Interviewer: The target is the TIGR02584 family CRISPR-associated protein from Piscirickettsiaceae.
Target sequence: MAHVTNKPIKKILFSILGTSPQILTETVYALTQNDPKFIPDEIFVLTTGFGAEQCIRGLFQANGGWFNKLCQIYNLNSIAFSPKHVISIRNDQNEIIQDIRTPEDNRAVANQISRMIRDFTSDPHVDLHVSIAGGRKTMGFYAGYALSMFGRDQDQLSHVLV
Starting nanobody, numbered straight along the chain: QVQLVESVGGLVQPGDSLRLSCAASGPYFETWTFAWFRQVPGKEREFVSHIGMTGFARYADSVEGRFTISRDSAKRTVYLQMNTLAPEDTAAYYCAAETWRGGDPEDPESFDSWGQGTLVTVSS

The predicted pose of the binder on its target:
Amino acid sequence: MAHVTNKPIKKILFSILGTSPQILTETVYALTQNDPKFIPDEIFVLTTGFGAEQCIRGLFQANGGWFNKLCQIYNLNSIAFSPKHVISIRNDQNEIIQDIRTPEDNRAVANQISRMIRDFTSDPHVDLHVSIAGGRKTMGFYAGYALSMFGRDQDQLSHVLV
Amino acid sequence: QVQLVESVGGLVQPGDSLRLSCAASGPYFETWTFAWFRQVPGKEREFVSHIGMTGFARYADSVEGRFTISRDSAKRTVYLQMNTLAPEDTAAYYCAAETWRGGDPEDPESFDSWGQGTLVTVSS
Repeated sequence: MAHVTNKPIKKILFSILGTSPQILTETVYALTQNDPKFIPDEIFVLTTGFGAEQCIRGLFQANGGWFNKLCQIYNLNSIAFSPKHVISIRNDQNEIIQDIRTPEDNRAVANQISRMIRDFTSDPHVDLHVSIAGGRKTMGFYAGYALSMFGRDQDQLSHVLV
Repeated sequence: QVQLVESVGGLVQPGDSLRLSCAASGPYFETWTFAWFRQVPGKEREFVSHIGMTGFARYADSVEGRFTISRDSAKRTVYLQMNTLAPEDTAAYYCAAETWRGGDPEDPESFDSWGQGTLVTVSS
């Protein structure tokens, strides 16, 4: 049983991305416009090695960073999101998968999505939103399957631009 | 390559405290699930505690309230603080990590990386 029940709820956005990091900024914006709002406290991105390079360059570096600009424009000053939150998919030898090409790569993706979702949904002080916009269609299937196994009433999934 | 190295255990008296540490090498420590298991000769490995990437921990009933698992990303280390030790806690303690495969974090088969184990003896 979990021991602590009175700690504040942390809202986590878990975004599974392909090579188009601007989809993350669009997702964050859309979530802030929801009723009720979902303003993430922390964001994690899962993507390929190439996708991670695109995310770091686009979201944090190019022209001051698209995510930084989003936060300035819409006064989203409390979101924990930095290059350390951009997670590259790894195989069973702990090697970065640069692009998903083989059945073994797909198994690695499925395992890592499932494990991360399980960990988030195991914490009673976490409200999880999973976004599968911009990723490969198989990633969306794996995320949906993981939420069917581990998801709770407070956990959410979106798979289209909003 | 993931490697896990436990601290040296020890011989202690009933009621004493002992802290075990587990140094983890490898990238993406922050996303791994860690656990402690223990084993008495002739018995199967017994779940002690696990901690997920959010820092949320769960414990076996036999140690709940006495043991605390924690993780430190800066030091890349997992700890098991063991308080109010009793002779029943005598065992080899193993650090484990779920770095690639997932599953039931109380099941030893869910873990793909293991330390070599360290002996904790609580005198009777």
All structures and binding outcomes here are computed, not measured, and may be mistaken. The first trial combines T31I in CDR1, F56Y in CDR2 and W100K in CDR3. How does it compare with the starting design?

Designer: It is expected to be a much stronger binder, so all three mutations carry forward as the new reference. Ile31 keeps what Thr31 had: packing on the target's Ile87 and a backbone hydrogen bond to its Arg115. Tyr56 still packs on the target's Asp123 and Pro124, as Phe56 did, and adds contact with His3, including a hydrogen bond from its side chain to that residue's backbone. Trp100 lay against the target's Asn91, Asp92, Ala108 and Asn111. Lys100 gives up most of that surface but keeps Asp92, where its positive charge probably suits the acidic neighbor. The three changes came together, so none can claim the gain alone.

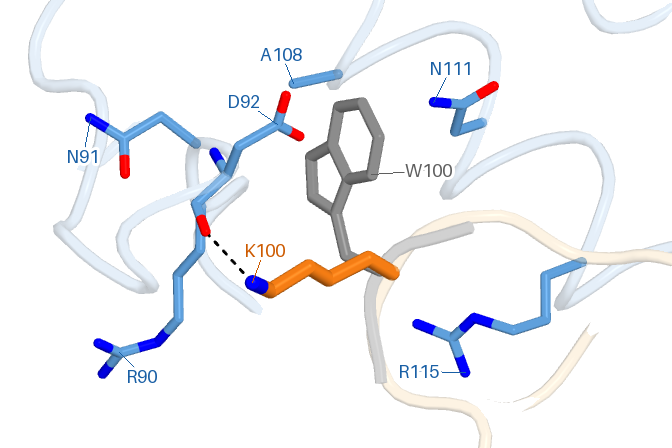
Close-up of W100K, with the old side chain in gray, the new one in orange and the target's residues, including Asn91, Asp92 and Asn111, in blue. Dashes in these pictures mark polar contacts in a single prediction; the text counts only contacts that most of the models share.

Interviewer: The next trial is a single mutation in CDR2, M53R. What does it do to the reference?

Designer: It is much less likely to bind, by the model, so Met53 stays. Met53 packs on the target's Phe44, Met116, Asp119 and Phe120, and its backbone hydrogen-bonds to Asp119. With Arg53 the model can't settle on a placement for the nanobody, so there are no new contacts to compare. A likely reason is that a charged side chain fits poorly among Phe44, Met116 and Phe120, which are all hydrophobic.

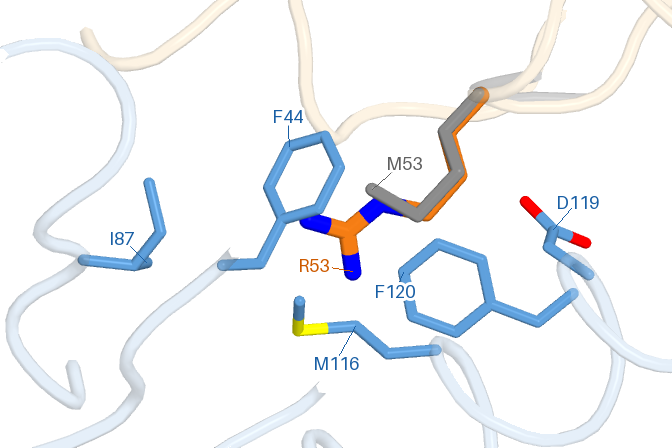
Close-up of M53R, the variant laid onto the earlier design's pose, near the target's Phe44, Met116, Asp119 and Phe120.

Interviewer: Now three at once: G52F and R58G in CDR2, with G102T in CDR3. Where does that land?

Designer: It is expected to be a far weaker binder, and the reference is unchanged. On paper the contacts look richer. Gly52 only grazes the target's Asp119, while Phe52 packs on Arg118, Asp119 and Ser122. Thr102 packs on Arg115 and Arg118, and its side chain hydrogen-bonds to the backbone of Arg115; Gly102 made only light contact there. Against that, Gly58 loses Arg58's slight touch on Ser122, Ile31 loses its backbone hydrogen bond to Arg115, and Arg101 no longer packs on Asn111. These losses don't clearly account for so large a drop, and the trial can't say which mutation is to blame.

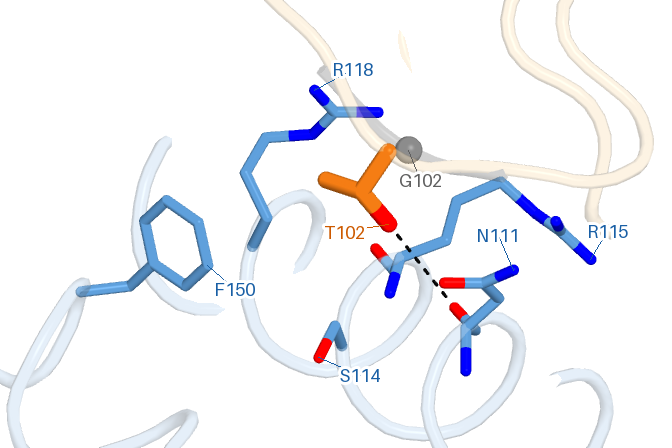
Close-up of G102T beside the target's Asn111, Arg115, Arg118 and Phe150.

Interviewer: Another triple: G52H in CDR2, E98Q and P105E in CDR3. Does the model favor it?

Designer: No, it is much less likely to bind, by the model, and nothing carries forward. In the reference, Glu98 packs on the target's Arg115 and forms a salt bridge with Arg118, although it also sits near the like-charged Asp119. Gly52 and Pro105 touch the target only lightly, at Asp119 and Arg118 respectively. The variant complex has no reliable predicted arrangement. Losing the negative charge at 98, and the salt bridge with it, may contribute, but the three changes aren't separated.

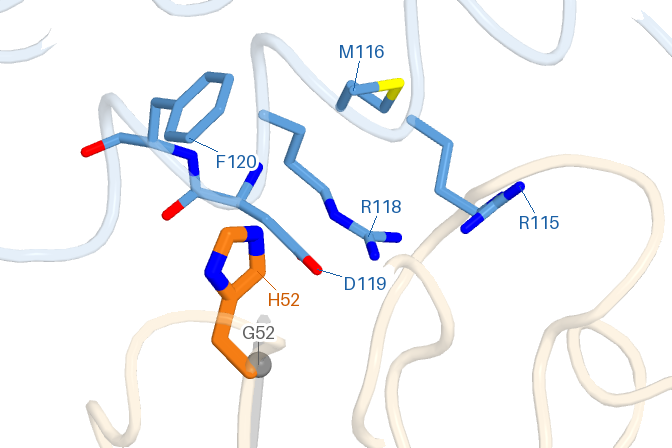
Close-up of G52H, the variant laid onto the earlier design's pose, near the target's Arg118, Asp119 and Phe120.

Interviewer: W32Q is next, alone, in CDR1. What happens?

Designer: The variant is expected to be a far weaker binder, so Trp32 remains. Its own contact hardly explains that: Trp32 and Gln32 alike only brush the target's Arg115. The changes appear in neighboring residues. Thr33 loses its hydrogen bond to Arg118, Lys100 loses its backbone hydrogen bond to Arg115, and Glu98 moves out of range of Asp119. Perhaps the large aromatic ring helps hold the binding loops in place, a job the smaller, polar glutamine can't do.

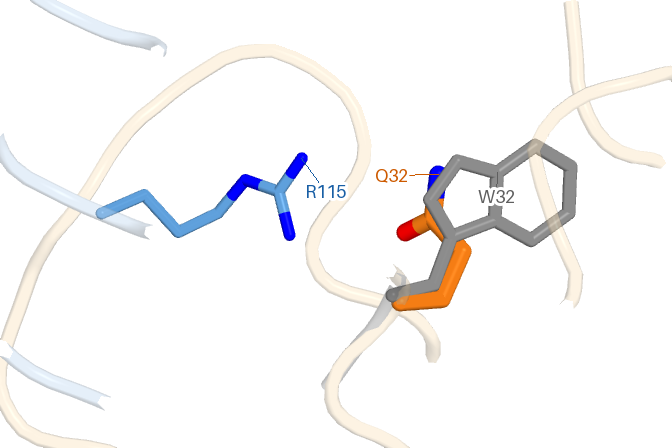
Close-up of W32Q beside the target's Arg115.

Interviewer: Position 102 in CDR3 comes up again, this time alone, as G102F. How does it compare?

Designer: It is expected to be a stronger binder, by a plain margin, and Phe102 joins the reference. Where Gly102 offered no side chain, Phe102 packs on the target's Asn111, Ser114, Arg115, Arg118, Met149 and Phe150. The backbones of Lys100 and Arg101 also gain hydrogen bonds, to Asn111 and Arg115. In exchange, Ile31 gives up its backbone hydrogen bond to Arg115 and Arg101 its packing on Asn111. The likely benefit is a large hydrophobic ring meeting Met149 and Phe150. As a single mutation, G102F earns the credit itself.

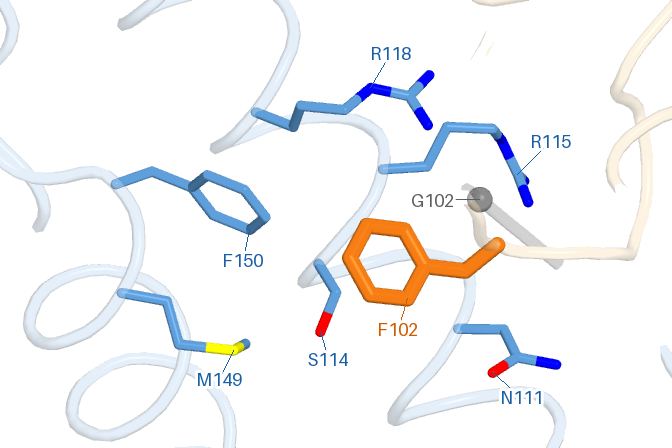
Close-up of G102F among the target's Asn111, Arg115, Arg118, Met149 and Phe150.

Interviewer: Then Y56Q, in CDR2. Is the tyrosine replaceable?

Designer: Not by glutamine: the variant is much less likely to bind, by the model. Tyr56 packs on the target's Asp123 and Pro124. Gln56 keeps Asp123 but loses Pro124, and Phe102, over in CDR3, loses its packing on Met149. The inference is that an aromatic ring covers the proline better than a slim polar chain does. The reference keeps Tyr56.

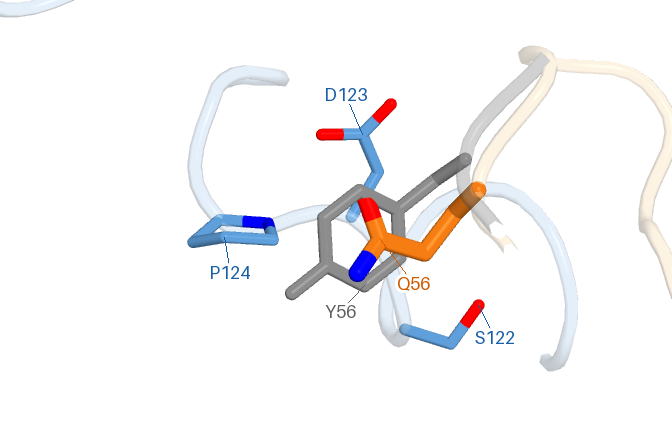
Close-up of Y56Q near the target's Ser122, Asp123 and Pro124.

Interviewer: Here is a trial with G52N and Y56H in CDR2 and T99Y in CDR3. What is the prediction?

Designer: A far weaker binder is expected, and the reference stands. Yet Asn52 packs on the target's Asp119 and hydrogen-bonds through its side chain to that residue's backbone and to Ser122. His56 still packs on Asp123 and Pro124, and its side chain bonds to the backbone of Ser122. Tyr99 keeps Thr99's backbone hydrogen bond to Arg115. What disappears is Met53's backbone hydrogen bond to Asp119 and Pro105's packing on Arg118. The contact changes don't fully explain the result, nor do they single out one mutation.

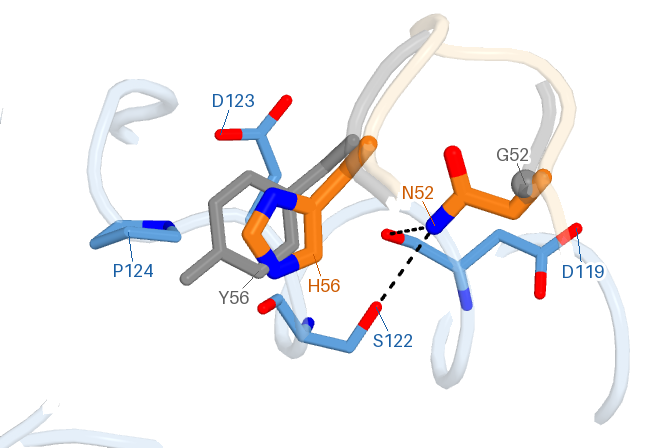
Close-up of Y56H and G52N near the target's Asp119, Ser122, Asp123 and Pro124.

Interviewer: Y56H returns in the next trial, now with T54R in CDR2 and T99N in CDR3. Any different?

Designer: This one too is much less likely to bind, by the model, and is not carried forward. Thr54 packs on the target's Phe120 and Asp123 and hydrogen-bonds to Asp123. No trustworthy pose emerges for the variant, so the fate of those contacts is unknown. Arginine's charge could in principle attract Asp123, but its much greater size may not fit where threonine sits. With three mutations together, that remains a guess.

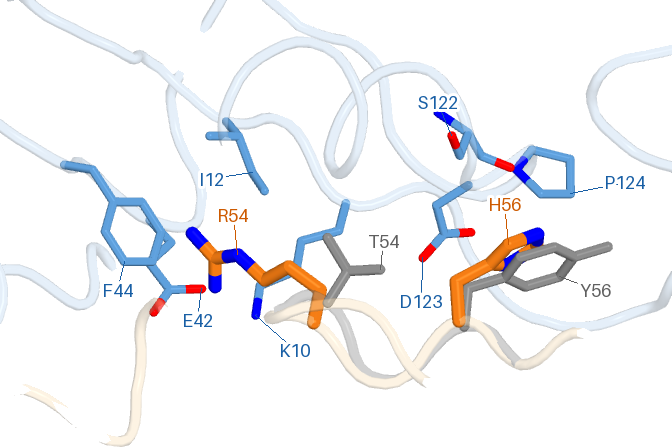
Close-up of T54R and Y56H, the variant laid onto the earlier design's pose, near the target's Phe44, Ser122, Asp123 and Pro124.

Interviewer: Now position 52 on its own: G52P. What does the model say?

Designer: It is expected to be a weaker binder, though the drop is smaller than in the previous trial. Pro52 packs on the target's Asp119, which Gly52 barely meets. Next door, however, Met53 loses both its packing on Asp119 and its backbone hydrogen bond to it. Proline is far more rigid than glycine, so it may disturb the loop that positions Met53. Gly52 stays in the reference.

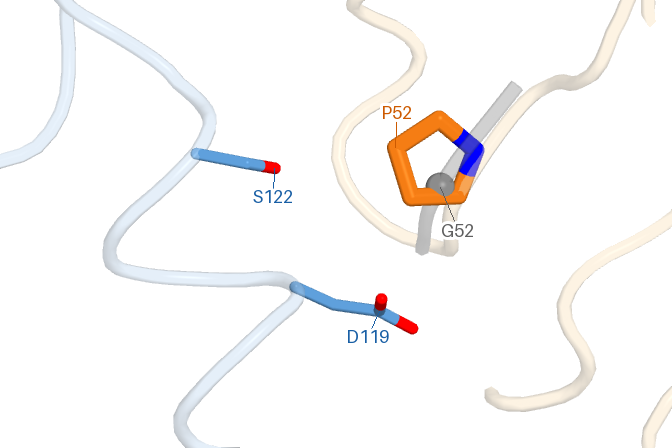
Close-up of G52P near the target's Asp119 and Ser122.

Interviewer: The following trial joins Y28D and F34L in CDR1 with R58Y in CDR2. Does it move the reference?

Designer: It does: the trio is more likely to bind, by the model, a plain gain, and all three mutations are kept. Tyr28 packed on the target's Ile87, Ser88 and Arg90 and hydrogen-bonded to Ser88. Asp28 trades all that for a salt bridge with Arg90, a natural pairing of opposite charges. Position 34 has no steady contact before or after. Tyr58 packs on Ser122 and its side chain hydrogen-bonds to that residue's backbone, where Arg58 barely reached it. Lys100 also gains packing and a hydrogen bond at Asn94, while Met53 loses its packing on Asp119 but keeps the backbone hydrogen bond. The gain belongs to the set.

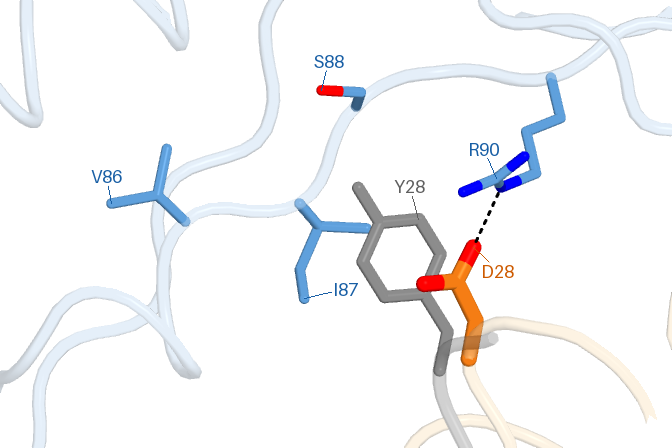
Close-up of Y28D near the target's Ile87, Ser88 and Arg90.

Interviewer: I31V is a small trim in CDR1. Does it matter?

Designer: Hardly: the variant is expected to bind about as strongly as the reference, which keeps Ile31. Both side chains pack on the target's Ile87. Lys100 loses its packing on Asn94, without a clear effect on the prediction. Valine is only slightly smaller than isoleucine and just as hydrophobic, which probably explains the tie.

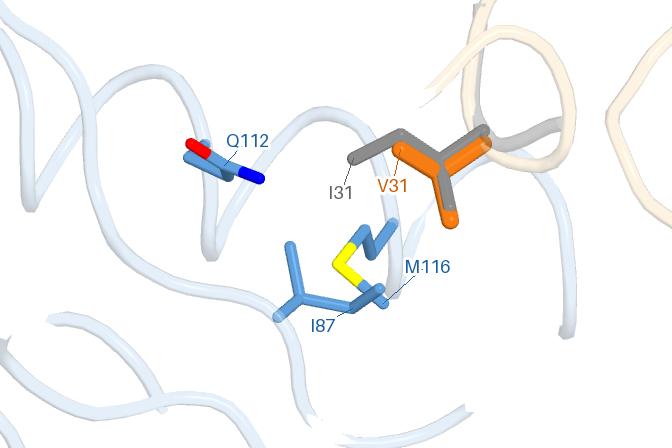
Close-up of I31V near the target's Ile87, Gln112 and Met116.

Interviewer: And Y58L, testing the recently introduced tyrosine in CDR2?

Designer: Again the two are about equally likely to bind, by the model, and Tyr58 stays. Leu58 loses the packing on the target's Ser122 and the hydrogen bond to its backbone, leaving no steady contact of its own. Tyr56 now packs on Ser122 instead, which may make up for part of the loss. The contact made by Tyr58 therefore seems dispensable.

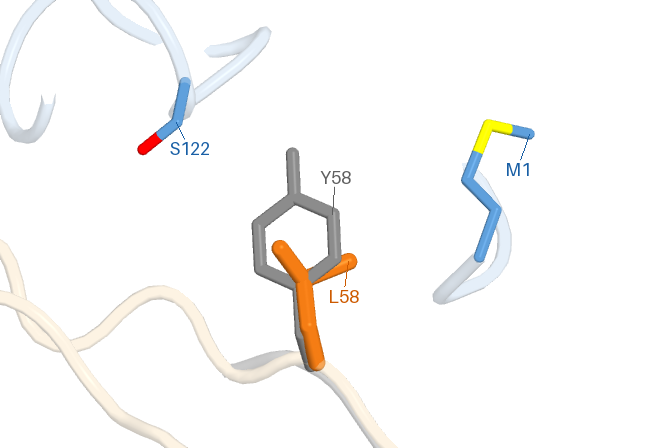
Close-up of Y58L near the target's Met1 and Ser122.

Interviewer: T54D changes one CDR2 residue. How does it fare?

Designer: Badly: it is expected to be a far weaker binder, and Thr54 is retained. Thr54 packs on the target's Phe120 and Asp123 and hydrogen-bonds to the latter. For the aspartate variant the model finds no dependable docking. The probable problem is charge, since Asp54 would put a second negative group near Asp123.

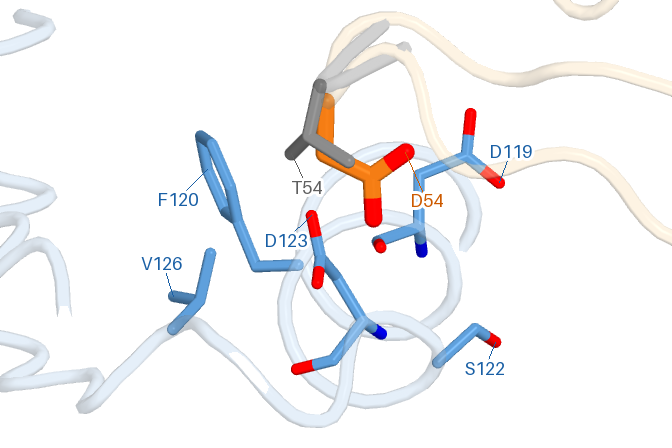
Close-up of T54D, the variant laid onto the earlier design's pose, near the target's Asp119, Phe120, Ser122 and Asp123.

Interviewer: One more triple: M53V in CDR2, with F102Y and P105Q in CDR3. What is its outcome?

Designer: It is much less likely to bind, by the model, so the reference holds. Val53 still packs on the target's Phe44 and Phe120, and touches Asp119, but loses Met116 and the backbone hydrogen bond to Asp119. Tyr102 loses Arg118 and Met149. Gln105 keeps its packing on Arg118 and adds a hydrogen bond to Asp119, and Thr54 gains packing on Val126. Lys100, though, loses its contacts with Asn94 and its backbone hydrogen bond to Asn111. Valine's shorter side chain may fill the hydrophobic site less well, but the shares of the three mutations are unknown.

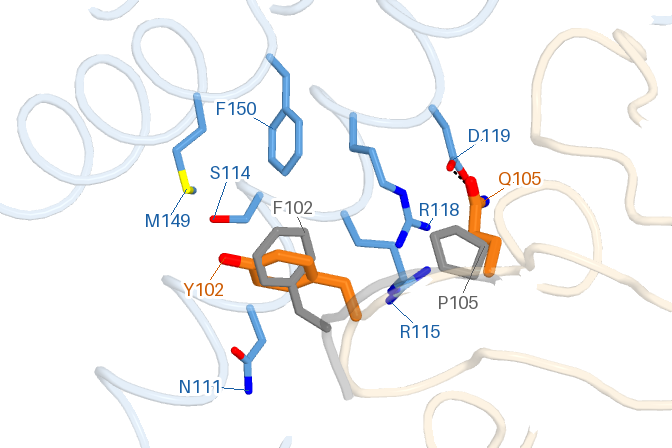
Close-up of F102Y and P105Q near the target's Arg115, Arg118, Asp119, Met149 and Phe150.

Interviewer: Which design finishes as the best?

Designer: The one carrying Y28D, T31I, F34L, F56Y, R58Y, W100K and G102F. It is expected to be a much stronger binder than the starting nanobody.
Final sequence: QVQLVESVGGLVQPGDSLRLSCAASGPDFEIWTLAWFRQVPGKEREFVSHIGMTGYAYYADSVEGRFTISRDSAKRTVYLQMNTLAPEDTAAYYCAAETKRFGDPEDPESFDSWGQGTLVTVSS

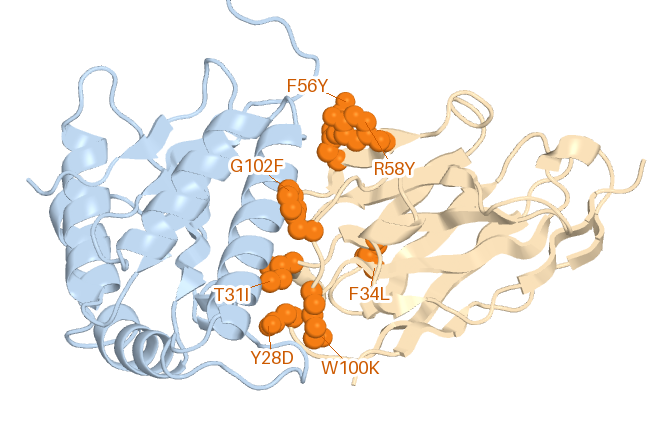
The whole final complex, with the target in pale blue, the binder in pale orange and the side chains that differ from the start as orange spheres.

Interviewer: So what does this target want from a binder?

Designer: The predictions favor a hydrophobic core with matched charges around it. At 102, a large aromatic is the best-supported choice: phenylalanine beats glycine in a direct test, reaching the target's Met149 and Phe150. At 53, they favor methionine against Phe44, Met116 and Phe120. Arginine fails there alone, and valine fails only in company. At 56, keep tyrosine over Asp123 and Pro124; glutamine fails alone, while histidine fails twice within sets.

At 54, a small, uncharged, polar threonine suits Asp123. Aspartate is clearly disfavored, and arginine probably is too. Keep Trp32, even though it scarcely touches the target, and keep Gly52: proline there is worse alone, and every bulkier replacement sits in a losing set.

For charge, the predictions favor acidic residues facing arginines, with Glu98 toward Arg118 and Asp28 toward Arg90, and Lys100 near Asp92. None of these three was isolated, so hold them more loosely. Position 31 accepts isoleucine or valine against Ile87, and 58 accepts tyrosine or leucine, which leaves some freedom there. Above all, avoid judging a mutation by its new contacts alone: several variants gain them and are still predicted to bind worse.